# Designing a nanobody against phosphoribosylglycinamide formyltransferase

An arginine stands out at this site on phosphoribosylglycinamide formyltransferase from the Terrabacteria group: a positive charge on a helix, amid acidic and hydrophobic side chains. All structures and binding effects here were predicted by computation, not measured in experiments.

Target sequence: MTPEETAVLDRLRAVCLALPEVEERESHGEPTWFIRGKRTLAMFSSHHHGKRLGFWCPAPEGVQELRMEQDPDVFYRPPYVGVHGWLGVNLDAGPDWEDVEEIVRDAYLKVAPKTLAARLA

Starting nanobody: EVQLVESGGGLVKPGGSLRLSCAASGFTISDYAMAWFRQAPGKEREFVSAISWKGRTYYADSVKGRFTISRDNAKNSLYLQMNSLRAEDTAVYYCAAFEPRRTSLQFKYWGQGTLVTVSS

Predicted complex (target, then binder):
Amino acid sequence: MTPEETAVLDRLRAVCLALPEVEERESHGEPTWFIRGKRTLAMFSSHHHGKRLGFWCPAPEGVQELRMEQDPDVFYRPPYVGVHGWLGVNLDAGPDWEDVEEIVRDAYLKVAPKTLAARLA
Amino acid sequence: EVQLVESGGGLVKPGGSLRLSCAASGFTISDYAMAWFRQAPGKEREFVSAISWKGRTYYADSVKGRFTISRDNAKNSLYLQMNSLRAEDTAVYYCAAFEPRRTSLQFKYWGQGTLVTVSS
Repeated sequence: MTPEETAVLDRLRAVCLALPEVEERESHGEPTWFIRGKRTLAMFSSHHHGKRLGFWCPAPEGVQELRMEQDPDVFYRPPYVGVHGWLGVNLDAGPDWEDVEEIVRDAYLKVAPKTLAARLA
Repeated sequence: EVQLVESGGGLVKPGGSLRLSCAASGFTISDYAMAWFRQAPGKEREFVSAISWKGRTYYADSVKGRFTISRDNAKNSLYLQMNSLRAEDTAVYYCAAFEPRRTSLQFKYWGQGTLVTVSS
């Protein structure tokens, strides 16, 4: 990985691991964060094999299309999981990390068990 | 105060039609993407349809060709025309507004719901 990719990964890792019961492990060759080791919160995306630098995360049904229409430079349909409504988030342009925190928090609220989600309220 | 108020639900036979309305107050619906969701008893809430800020429409596969979302900006209202109704369309239908200027992945405002029952 380049220094730029490593810096983005380190910042994203901190955002994800700050959330309750989130664990990191490798999935499909990329760092991936799971809630209670089972529910996928986010998957890192490097420039490897033509991918965009950023991450993929679950999104509520309908949100993928709306965000892609509103801000196509930031939001995209990722390969493989995009058919299930996942959202790709492009971080190449030096993201606002407060925005990233909000996006990851919302992905967490989408997939977390109700008891964990209530702790963020 | 922001409110979304759904109406038009009721009992209808299979193959019938209903038109749902959602009146918005406290905000201008043309500034938001608007959507319909539904929740059948014992199931998770699911997406039905959305209309974007620019008027582009999106539909869940299960309702494509049967349901039509529209809005009337002058009346600040959202609509769902439901045709060729089936028993599996039975649910509480919710109107929702998606905030355009935040990076939030959530619909910000929700209505109380209106019940649609499709039964012989």

Numbering runs sequentially along each chain. Initially, that arginine, target R67, made backbone hydrogen bonds with the binder's CDR3 loop. Neighbouring target L66 touched all three CDRs, while target E69 hydrogen-bonded to CDR2 and target D106 to CDR3. Each step modified the reference, meaning the best design so far.

Step 1. When A33I/P100E went into the binder, predicted affinity fell sharply. Binder A33 in CDR1 had rested against target L66, and binder P100 in CDR3 had made a backbone hydrogen bond to target Q70. No reliable pose emerged. Crowding by isoleucine or added negative charge near an acidic surface could have been responsible.

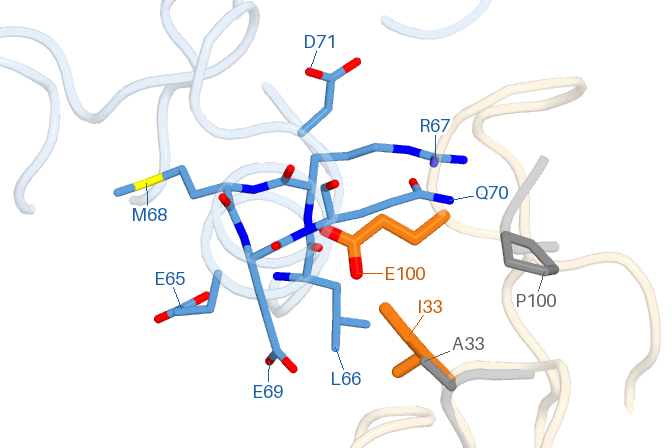
A33I/P100E overlaid on the earlier pose near target L66 and Q70, with old side chains gray, new ones orange and target residues blue. These views use one predicted model apiece and draw its polar contacts as dashes; the description keeps to bonds found in a majority of the models.

Step 2. With R102K/L105Y engineered into CDR3, the binder became a far looser predicted partner. Its R102 had formed a salt bridge with target E102, and its L105 had nestled against target V63, L87, I103 and D106. The variant could not be placed confidently; perhaps tyrosine was too bulky, though neither swap was isolated.

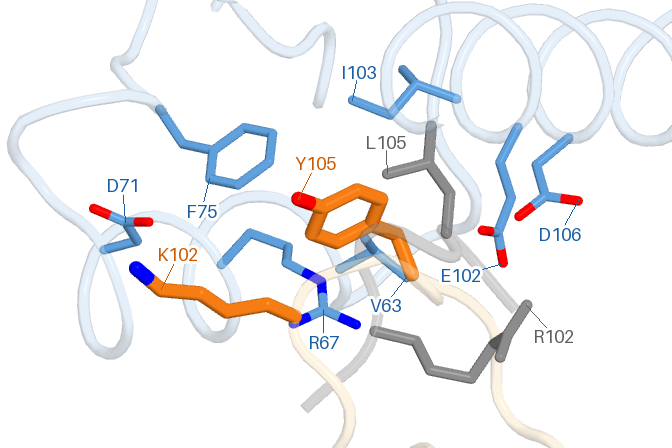
R102K/L105Y overlaid on the earlier pose near target V63, E102 and I103.

Step 3. The binder carrying S52H in CDR2 greatly underperformed the reference in modelled binding. Serine had hydrogen-bonded to target E69, and histidine gave no dependable pose. Although histidine can also form hydrogen bonds, its ring probably did not fit.

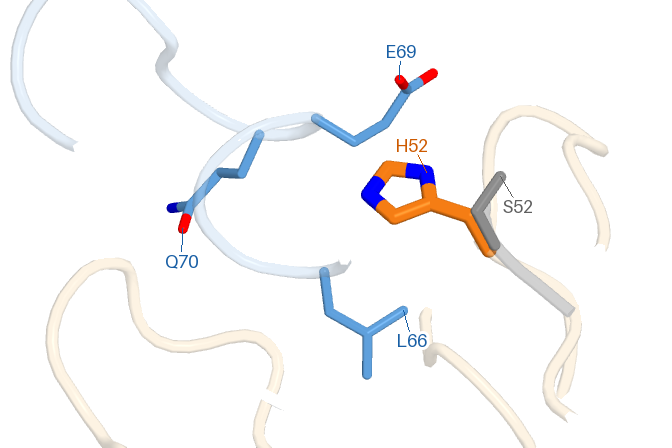
S52H beside target L66, E69 and Q70.

Step 4. Putting R102T into CDR3 raised predicted affinity, giving a new reference. Threonine gave up the salt bridge with target E102, kept the backbone hydrogen bond to target R67 and added another bond to it. A small hydroxyl group plausibly suited that arginine better than a second positive charge did. Binder S104 also gained a backbone bond to target E102.

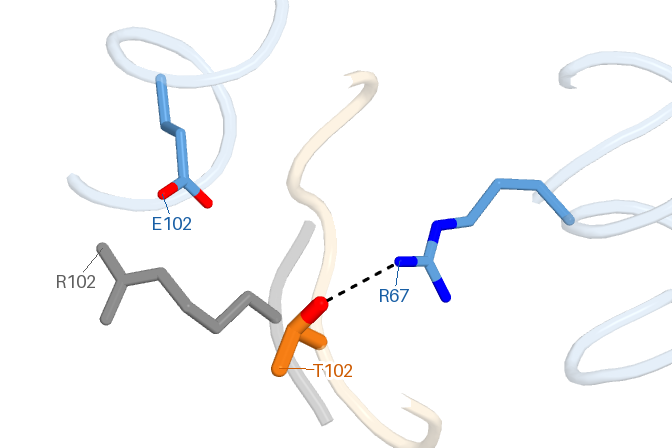
R102T with target R67 and E102.

Step 5. With K54S/P100K, the binder became a tighter predicted partner, and both swaps were carried forward. In CDR2, binder S54 hydrogen-bonded to target E69, where lysine had only packed. In CDR3, binder K100 made a backbone bond to target R67, which proline had merely grazed. Either bond could have helped.

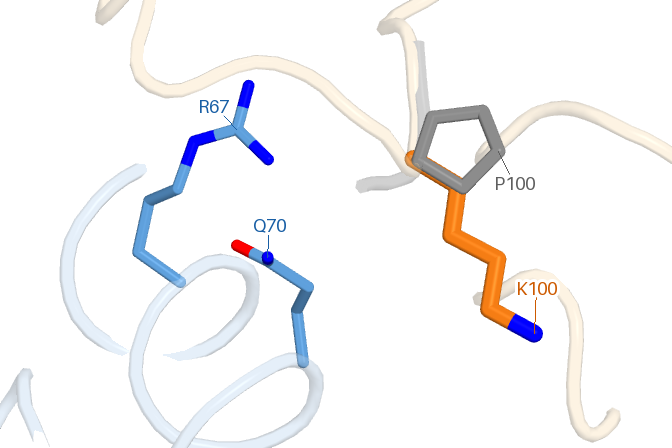
P100K with target R67 and Q70.

Step 6. The variant carrying S52A/S54N in CDR2 fell short of the reference in computed binding. Binder N54 preserved a hydrogen bond to target E69, but A52 lost its own. The missing hydroxyl at binder position 52 seemed the likelier cause, and a new salt bridge from binder R56 to target E69 evidently did not compensate.

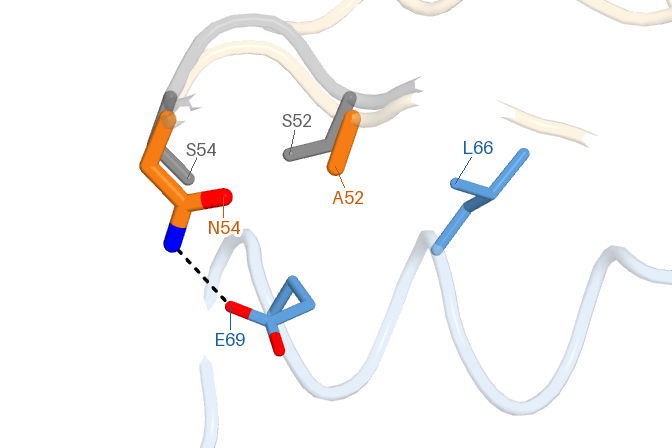
S52A/S54N near target L66 and E69.

Step 7. When S54N/Q106K was introduced, predicted affinity dropped steeply. Binder S54 had hydrogen-bonded to target E69, and binder Q106 in CDR3 to target D106. The new pose was uncertain. Since asparagine had kept its bond in step 6, suspicion fell on lysine, despite its apparently complementary charge.

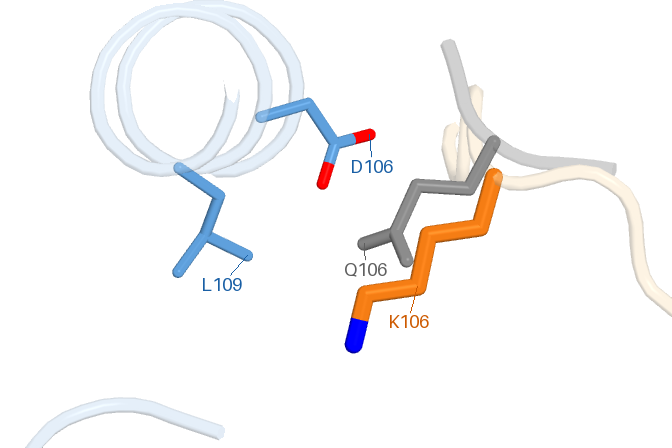
Q106K overlaid on the earlier pose near target D106 and L109.

Step 8. Engineering T102R/F107H into CDR3 made a much looser partner in the prediction. Binder T102 had hydrogen-bonded to target R67, while binder F107 had only brushed target V63 and L66. No trustworthy pose remained. Reversing step 4 probably hurt, and the more polar histidine may have compounded the loss.

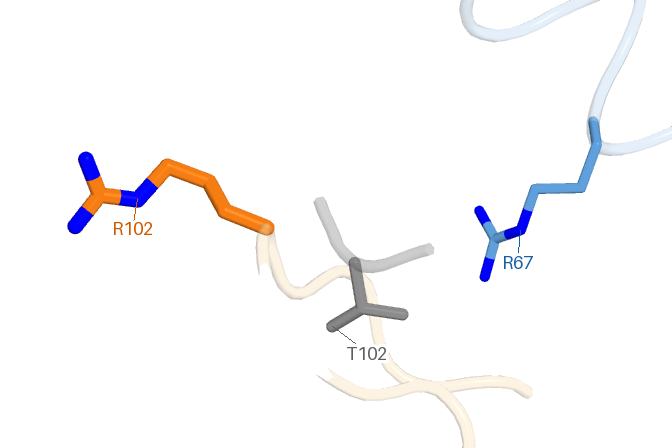
T102R overlaid on the earlier pose beside target R67.

Step 9. The binder bearing S52F/W53K in CDR2 trailed far behind the reference in predicted binding. The swaps removed both a hydroxyl bonded to target E69 and an aromatic ring lying against target L66 and Q70, leaving no convincing pose. Bulk at binder position 52 was again suspect.

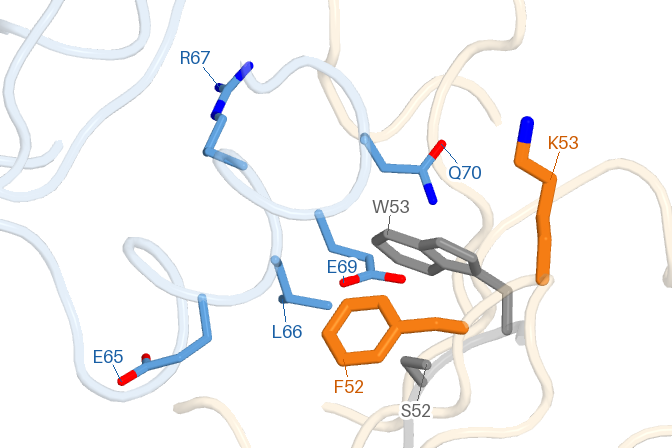
S52F/W53K near target L66, E69 and Q70.

Step 10. When F98Q alone entered CDR3, computed affinity fell heavily. Phenylalanine had covered target V63, L66 and R67, whereas glutamine scarcely reached that arginine. Binder E99 and K100 also lost their backbone bonds to it, suggesting that hydrophobic packing here held the loop in place.

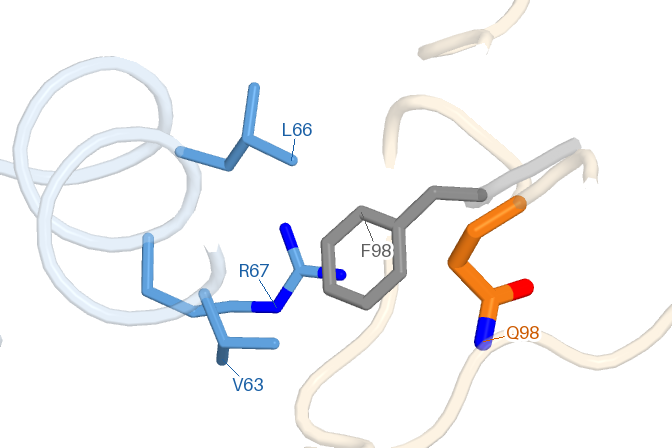
F98Q facing target V63, L66 and R67.

Step 11. With E99S/T103Y in CDR3, the binder became a tighter predicted partner and the new reference. Binder S99 retained the backbone bond to target R67. Tyrosine kept threonine's packing against target F75, D99 and I103, extended it to Q70, D71, V74 and P95, and hydrogen-bonded to target D71 instead of E102. Broader coverage could explain the gain, although removing a negative charge may also have helped.

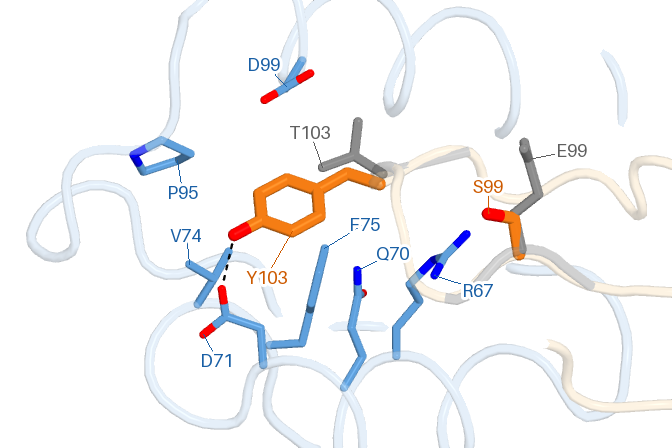
E99S/T103Y among target R67, D71, V74, F75 and P95.

Step 12. The variant carrying Y103K/L105T in CDR3 underperformed the reference in modelled binding. Lysine formed a salt bridge with target D71 but covered less surface than tyrosine. Threonine still touched target V63 and kept the backbone bond to D106, but lost leucine's packing against target A59, I103 and A107. Reduced hydrophobic contact apparently outweighed the new charge pair.

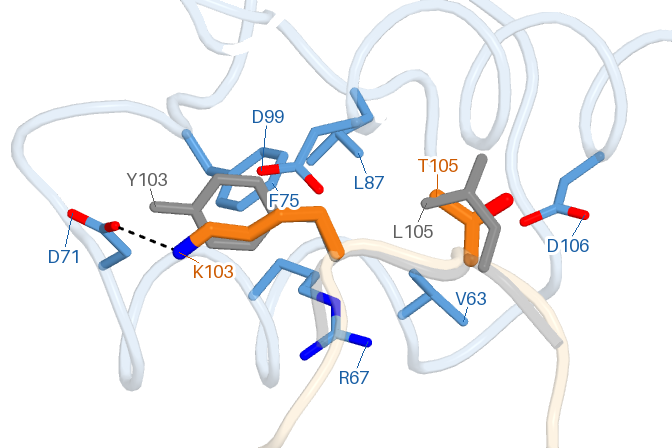
Y103K/L105T near target V63, D71, F75 and D106.

Step 13. When F98L went into CDR3, predicted affinity held about level, and the reference stayed unchanged. Leucine lost contact with target V63 but retained L66 and R67, while binder Y58 gained packing against target L66. Compared with glutamine in step 10, this suggested that hydrophobicity mattered more than aromaticity.

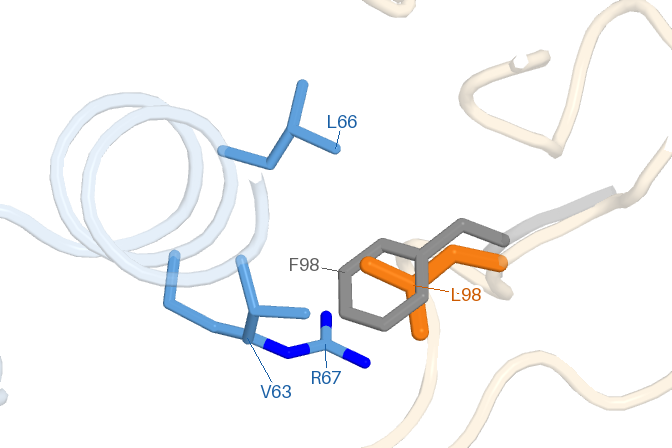
F98L facing target V63, L66 and R67.

Step 14. Building in A33W/F107L made the binder a far looser predicted partner. Its A33 in CDR1 had sat against target L66, and its F107 in CDR3 had made only glancing contact. Without a reliable pose the cause remained uncertain, but tryptophan plausibly overfilled alanine's space, as isoleucine may have in step 1.

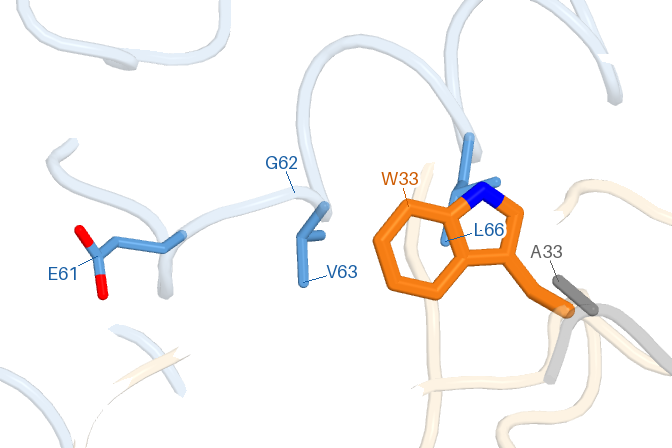
A33W overlaid on the earlier pose near target V63 and L66.

Step 15. The binder carrying F98L/T102R in CDR3 lagged behind the reference in computed binding. Leucine again lost target V63, and arginine kept only the backbone bond to target R67, dropping threonine's other bonds to target R67 and Q70. Because F98L alone had been roughly neutral, T102R was the likely cause.

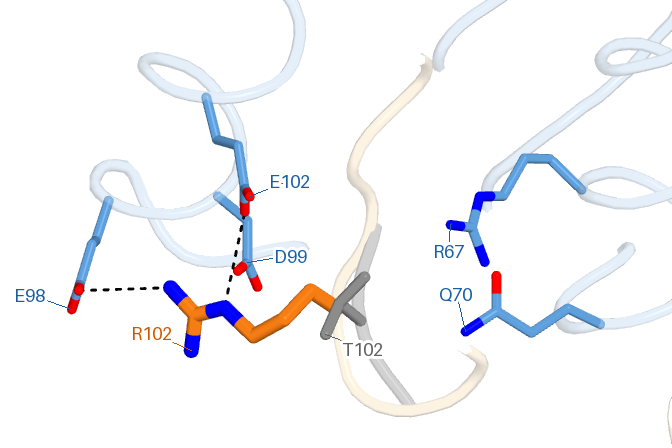
T102R near target R67, Q70 and E102.

Step 16. When Y58L/T102P was introduced, predicted affinity stayed about the same, and the reference was retained. In CDR2, leucine touched target G62 and L66 as well as tyrosine's partner, E65. In CDR3, proline kept only the backbone bond to target R67, while binder R101 gained a salt bridge with target E102. Gains and losses may have cancelled.

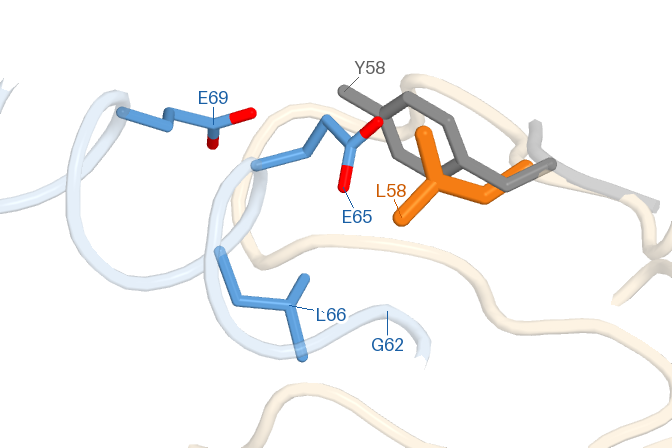
Y58L beside target G62, E65 and L66.

The best design came from step 11. It carried K54S/E99S/P100K/R102T/T103Y and was predicted to bind far better than the start, with a confidently modelled interface.

Final nanobody: EVQLVESGGGLVKPGGSLRLSCAASGFTISDYAMAWFRQAPGKEREFVSAISWSGRTYYADSVKGRFTISRDNAKNSLYLQMNSLRAEDTAVYYCAAFSKRTYSLQFKYWGQGTLVTVSS

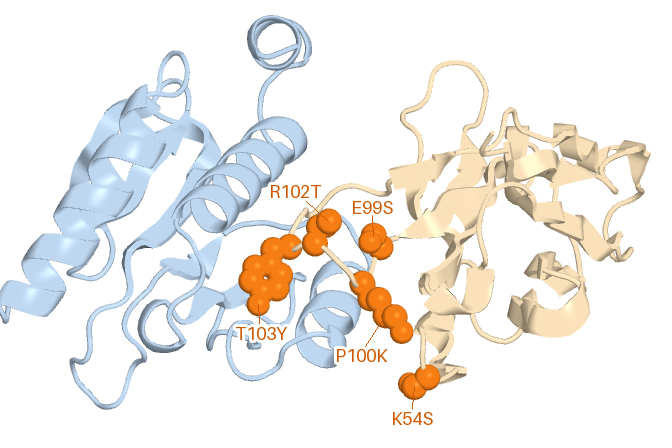
The final complex, with the target pale blue, the binder pale orange and side chains that differ from the start as orange spheres.

Overall, the predictions favored hydrophobic cover around target L66 and R67, supplied by phenylalanine or leucine at binder position 98, alongside binder W53 and a small A33. At target E69, they favored small hydrogen-bond donors, with serines at binder positions 52 and 54.

Along the binder's CDR3, the preferred arrangement used T102 to hydrogen-bond with target R67, and a broad tyrosine at 103 to span the patch around target F75. Binder L105 packed against target V63 and I103, while neutral, polar binder S104 and Q106 engaged target D106.

The clearest things to avoid in the binder, according to the predictions, were bulk at 52, a polar side chain at 98 and arginine at 102. Paired swaps also argued, less directly, against enlarging A33, replacing L105, or installing lysine at 103 or 106 merely because an acidic target residue lay nearby.